The target is a putative thioesterase domain-containing protein from Xanthomonadales: MNANDSAATALESHIRGTIPLADAMDLKLRRYTGDLLEMTAPLAPNVNDKGCAFGGSMASLLTLAGWGLIELGLRAEGQDCDIYVGNSELRYQEPVWGELRGIARFVESDALARLAHALRSRGKGHIDVVCEIVGKQRPATLLTARFFARLRGK

The starting design is a helical minibinder of 69 residues: SDDEEDAEMEAVIELHKKGGGTDMLMFLFAMQLLQAKKKGDEKAFEAVMASYPEKHHEKLLKYLAKMES

The site has two parts. One is a stretch of the target's sheet, including Y84, V85 and F148, bordered by the positively charged R122, K124 and R150; the binder's first helix lies here. The other is a largely nonpolar patch around target I19, L21, T63, L64 and W67, covered by the binder's second helix.

All structures and changes in binding described here are computed, and none has been measured. Each step mutates the working design, the best binder so far, and is compared with it.

## Step 1: Position 56

What does H56->F do in the binder's fourth helix?

Result: Predicted affinity is higher, and this becomes the working design. The histidine has no lasting contact with the target, whereas phenylalanine rests against target P20, L21 and A24. The nonpolar ring probably helps by covering hydrophobic surface at the edge of the site.

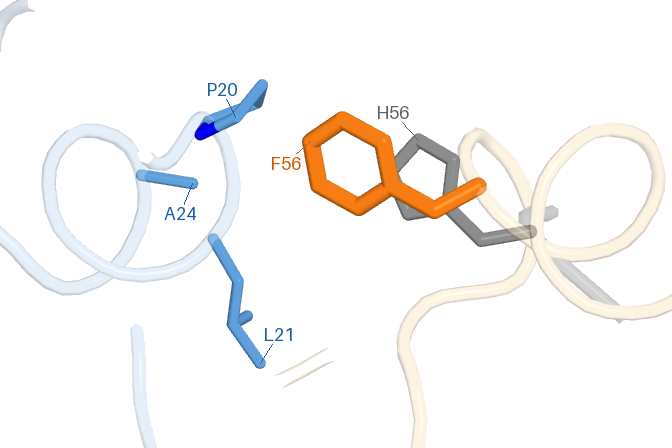
H56->F beside target P20, L21 and A24, with the old side chain gray, the new one orange and target residues blue. These views use one predicted model apiece and draw its polar contacts as dashes; some don't hold up in repeat predictions, and the text doesn't count them.

## Step 2: Positions 9, 16 and 24

How does M9->K/H16->Y/M24->P fare across the first two helices?

Result: Computed binding goes down sharply. Binder M9 lies against target K124, F148 and R150. Its replacement hydrogen-bonds to target H126 but brings a positive charge near R122, which may repel it. Tyrosine keeps the contact with target Y84, while proline trades target L64 and V85 for I19. The three effects cannot be separated here.

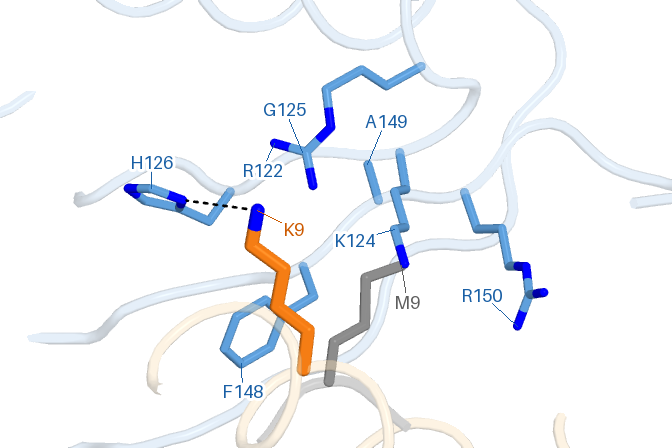
M9->K among target R122, K124, H126, F148 and R150.

## Step 3: Positions 26 and 54

Does M26->E/E54->P, in the second and fourth helices, make a difference?

Result: Predicted affinity is about the same, so the working design stays. Neither position engages the target consistently before or after, which may be why such different chemistry is tolerated.

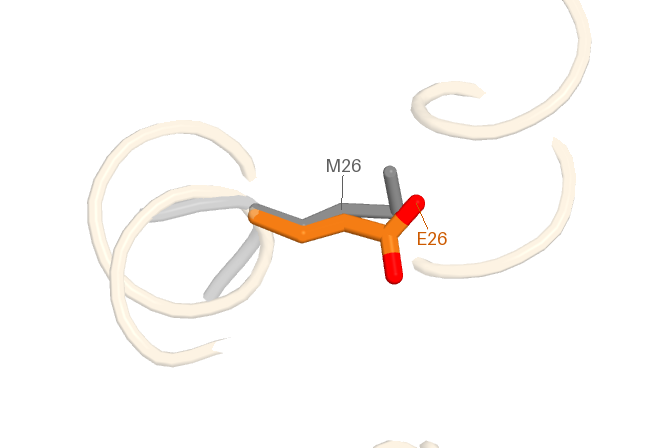
M26->E, with no target residue near enough to draw.

## Step 4: Positions 10, 23 and 50

What follows from E10->F/D23->E/A50->I?

Result: Predicted affinity is much lower. Phenylalanine gives up binder E10's salt bridge to target R150 and finds no new partner, and binder D6 loses its bridges to target R122 and K124. Positions 23 and 50 have little contact in either form. Lost charge pairing is a plausible cause, though no mutation is isolated.

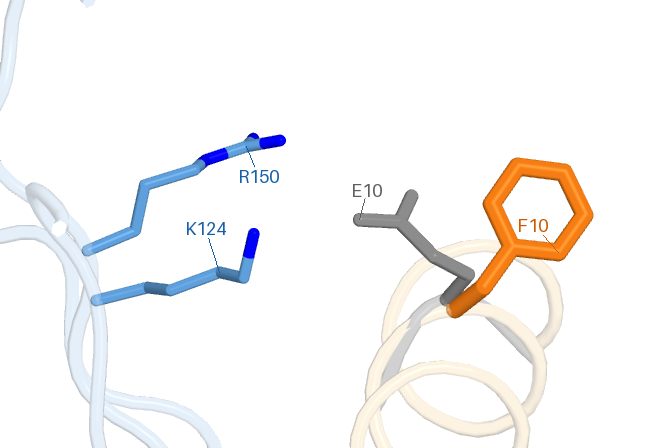
E10->F near target K124 and R150.

## Step 5: Position 51

What happens with S51->M in the third helix?

Result: Computed binding is essentially unchanged, and the mutation is set aside. Serine only grazes target G56, while the longer methionine reaches target Y92. An added contact need not bring a predicted gain.

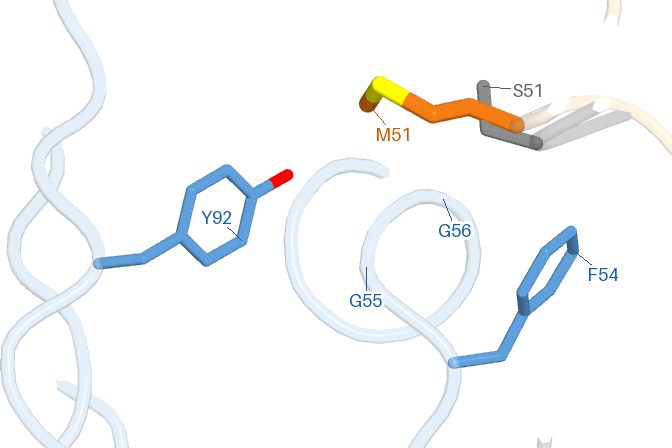
S51->M beside target F54, G55, G56 and Y92.

## Step 6: Position 8

How does the first helix take E8->I?

Result: Predicted affinity holds level, and the working design keeps E8. Isoleucine loses the glutamate's hydrogen bond to target N87 but still leans on F148, suggesting that this bond is dispensable.

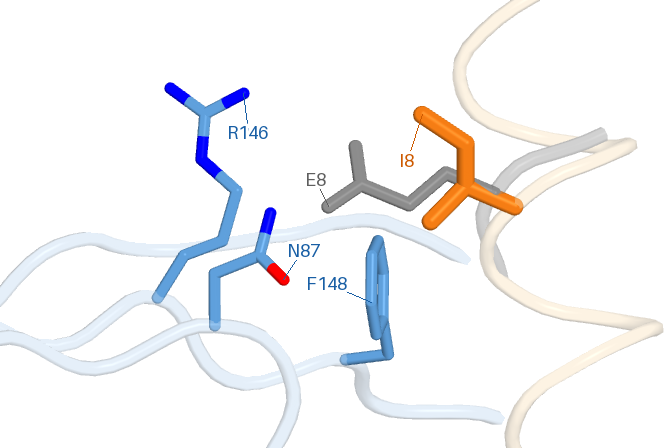
E8->I near target N87, R146 and F148.

## Step 7: Positions 29 and 56

What is the effect of two smaller side chains, F29->I/F56->V?

Result: Computed binding goes down. Binder F29 covers target G56, and binder F56 covers target P20, L21 and A24; their replacements merely brush L21. Binder Y52 moves onto target G56, but apparently cannot make up for the reach of the rings.

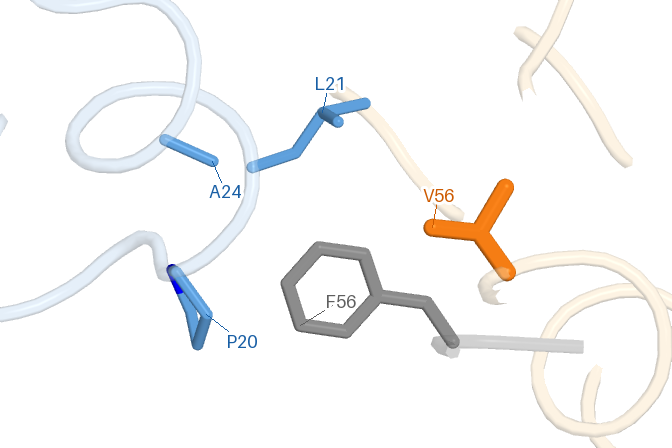
F56->V beside target P20, L21 and A24.

## Step 8: Positions 9 and 24

Where does M9->F/M24->P leave the design?

Result: Predicted affinity is lower. Phenylalanine keeps the methionine's partners and adds target A149. Proline, however, leaves target L64, W67 and V85 and rests on I19 instead. That retreat from the nonpolar patch may be costly, but either mutation could be responsible.

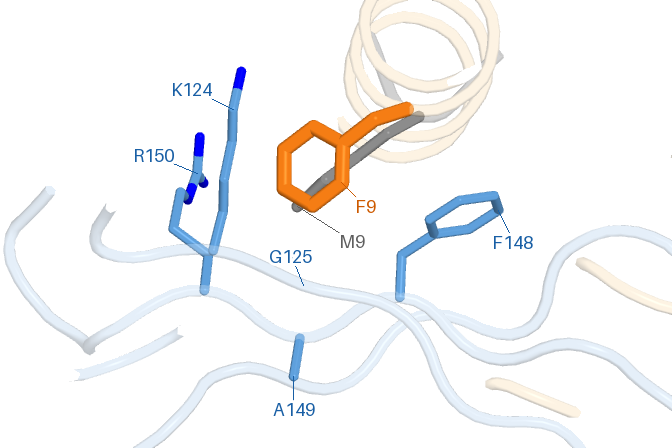
M9->F among target K124, G125, F148, A149 and R150.

## Step 9: Positions 8, 9 and 13

What comes of E8->W/M9->K/I13->L, all in the first helix?

Result: Computed binding goes down by a large margin. Tryptophan stays on target F148 without the bond to N87, and leucine keeps target Y84 and adds R150. Lysine retains only F148, and binder D6 loses its bridge to target R122. As in step 2, lysine may be unwelcome beside this positive border, though it never appears alone.

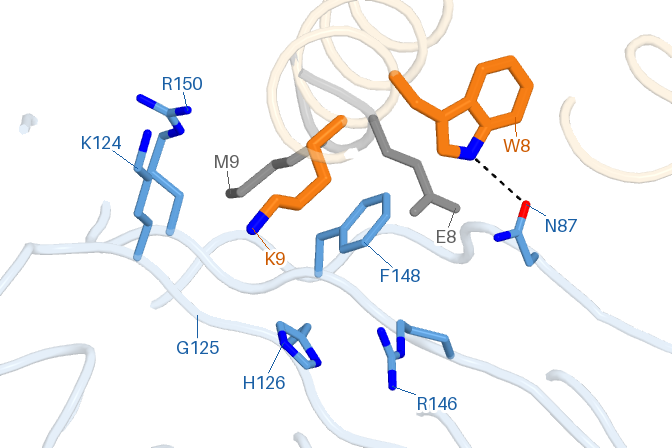
M9->K and E8->W near target N87, K124, F148 and R150.

## Step 10: Positions 8, 25 and 29

How does the binder respond to E8->D/L25->N/F29->Y?

Result: Predicted affinity is far lower, and the binder shifts on the target. Binder L25 sits among target I19, L21, S60 and L64; polar asparagine leaves S60 and L64 and hydrogen-bonds to the backbone of L21. Tyrosine moves from target G56 to L21, and the shorter aspartate loses the bond to target N87. Removing a hydrophobic anchor could explain the shift.

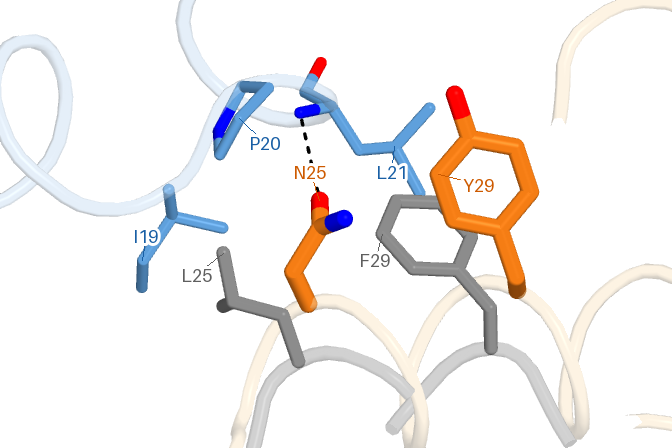
L25->N and F29->Y near target I19, P20 and L21, with the old binder laid onto the new pose.

## Step 11: Positions 25 and 56

What does L25->P/F56->K bring?

Result: Computed binding goes down steeply, and the binder can no longer be placed with confidence. Both original side chains cover nonpolar surface around target L21. Proline may distort the second helix and lysine's charge may suit that surface poorly, but there are no reliable contacts to check.

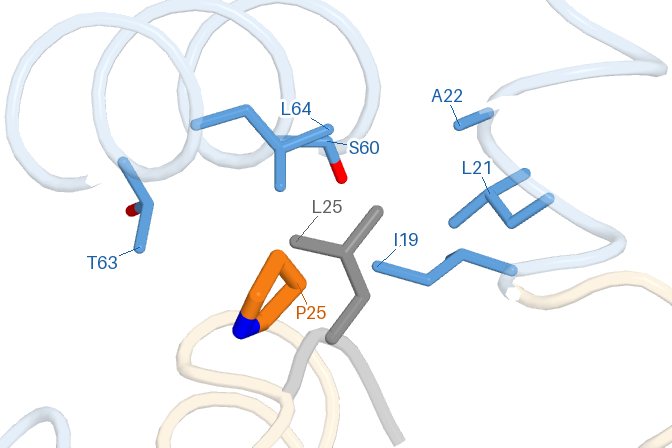
L25->P near target I19, L21, S60 and L64, with the variant laid onto the earlier design's pose.

## Step 12: Positions 5 and 51

What about E5->S/S51->P, in the first and third helices?

Result: Predicted affinity is much lower. Serine keeps a hydrogen bond to target H126 but loses the glutamate's packing there and its salt bridge to R146. Proline meets target F54 and G56, while binder M24 and L25 lose target L64 and I19, respectively. The missing charge, a disturbed helix or both may be at fault.

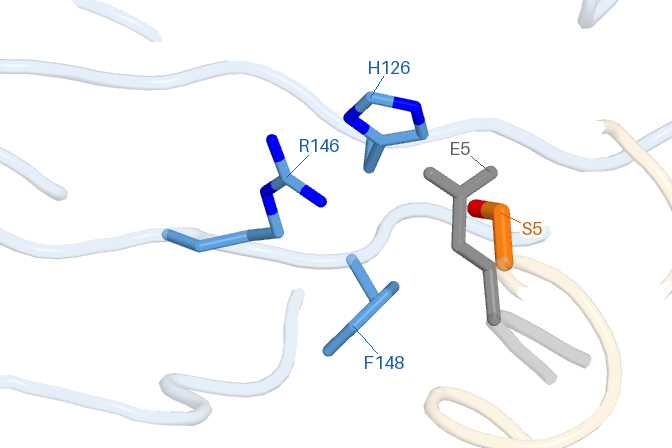
E5->S beside target H126, R146 and F148.

## Step 13: Positions 24, 25 and 27

How does M24->P/L25->I/F27->A play out in the second helix?

Result: Computed binding goes up, and all three mutations enter the working design. Proline now holds both target L64 and W67, unlike in steps 2 and 8, and its place at the start of a helix is one that generally suits it. Isoleucine keeps target L21, S60 and L64, while alanine largely withdraws from target V85. Binder H16 gains a hydrogen bond to that valine's backbone, and binder E10 a salt bridge to target K124. The smaller side chains may together let the binder settle better.

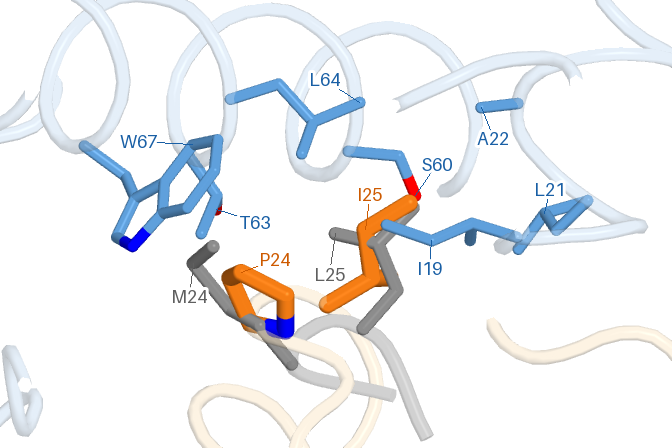
L25->I and M24->P among target I19, L21, S60, L64 and W67.

## Step 14: Position 28

What does L28->H do in the second helix?

Result: Predicted affinity is lower. Leucine nestles against target T63, V85 and L143. Histidine keeps T63 and hydrogen-bonds to target S88, but that seems a poor exchange for nonpolar contact with V85 and L143.

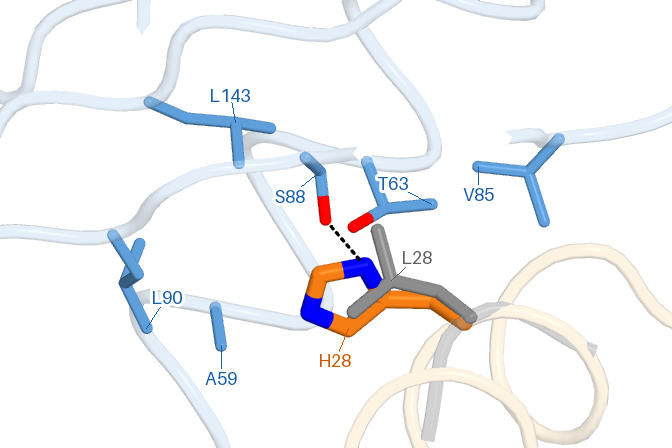
L28->H among target T63, V85, S88 and L143.

## Step 15: Position 16

How does H16->Y fare by itself?

Result: Computed binding goes down markedly. Tyrosine preserves the contact with target Y84 and the bond to the V85 backbone, so local contacts do not explain the drop. Elsewhere, binder L28, M31 and Q32 lose their holds on target L143, G86 and S88, respectively. The larger ring may nudge the neighbouring helix out of place.

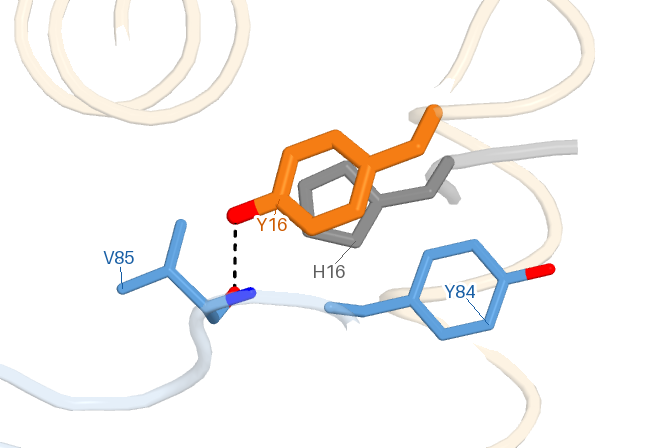
H16->Y beside target Y84 and V85.

## Step 16: Positions 16 and 28

What happens when the two are combined as H16->Y/L28->H?

Result: Predicted affinity is lower than the working design's, though by less than with tyrosine alone. Tyrosine keeps the same partners as binder H16, while the new histidine bonds to target S88 and loses T63 and L143. Binder P24 and I25 also slip off target L64 and L21. The penalties do not simply add, and the contacts do not show why.

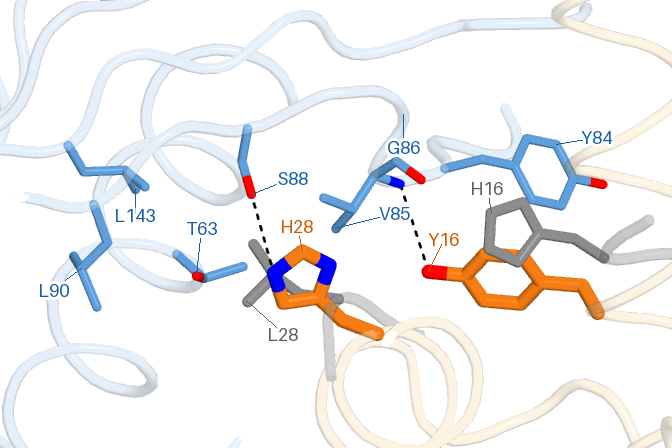
L28->H and H16->Y near target T63, Y84, V85, S88 and L143.

## Step 17: Positions 24 and 59

What is the outcome of P24->F/K59->I?

Result: Computed binding goes down a long way, and the pose changes. Phenylalanine leaves target L64 and W67 for Y84 and V85, while binder H16 loses Y84. Isoleucine reaches target P20 and L21, where lysine has no steady partner. The bulky ring may be displacing the binder, though its effect is not isolated.

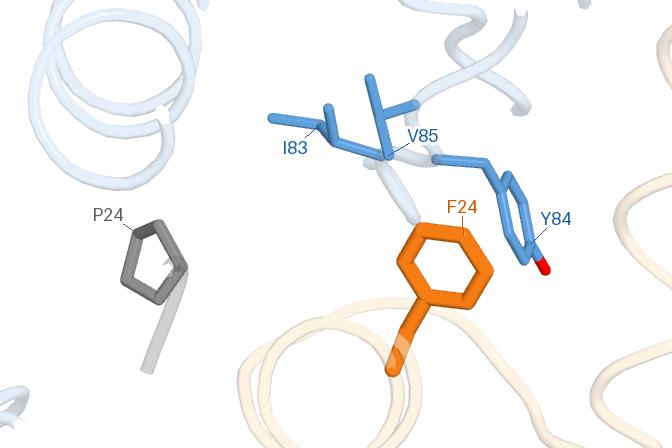
P24->F near target I83, Y84 and V85, with the old binder laid onto the new pose.

## Step 18: Positions 21 and 51

What does G21->D/S51->M do?

Result: Predicted affinity is higher, and both mutations are kept. Methionine lies against target G55, G56 and Y92, where serine offers only glancing contact. Loop position 21 makes no lasting contact in either form. Since S51->M alone is neutral in step 5, the gain could come from the aspartate, the pairing or the changes made in step 13.

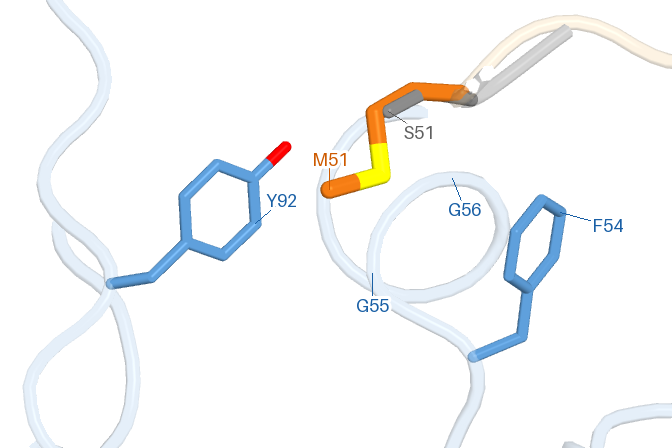
S51->M beside target F54, G55, G56 and Y92.

## What the target wants

The best design overall carries G21->D/M24->P/L25->I/F27->A/S51->M/H56->F, and is confidently modelled with far higher predicted affinity than the start: SDDEEDAEMEAVIELHKKGGDTDPIMALFAMQLLQAKKKGDEKAFEAVMAMYPEKFHEKLLKYLAKMES

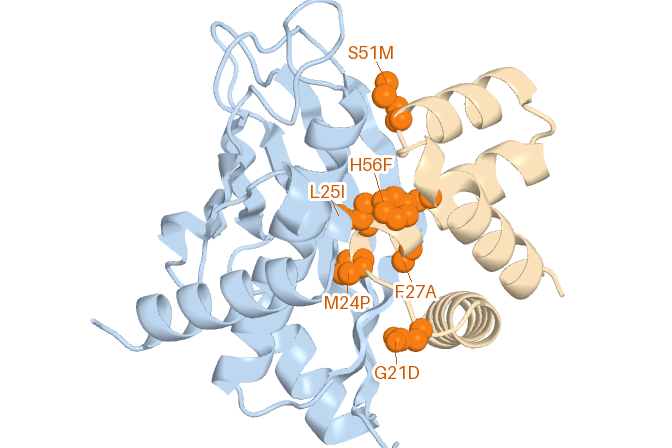
The final complex, with the target pale blue, the binder pale orange and side chains that differ from the start as orange spheres.

On the target's sheet, the predictions favor nonpolar binder M9, V12 and I13 over F148 and Y84, with binder H16 bonding to the V85 backbone and Q32 to S88. Acidic binder D6 and E10 complement target R122, K124 and R150.

On the nonpolar patch, they favor compact hydrophobic side chains: binder P24 against target L64 and W67, I25 against L21, S60 and L64, and L28 against T63, V85 and L143. Proline succeeds only in the company of I25 and A27. Binder M51 extends the interface to target Y92. Phenylalanine at binder position 56 helps when introduced, although it has no steady contact in the final model.

The predictions argue most directly against tyrosine at binder position 16 and histidine at 28. Combined mutations also suggest avoiding lysine at 9, loss of the acids at 5 and 10, phenylalanine at 24, asparagine or proline at 25, and smaller side chains at 29 and 56.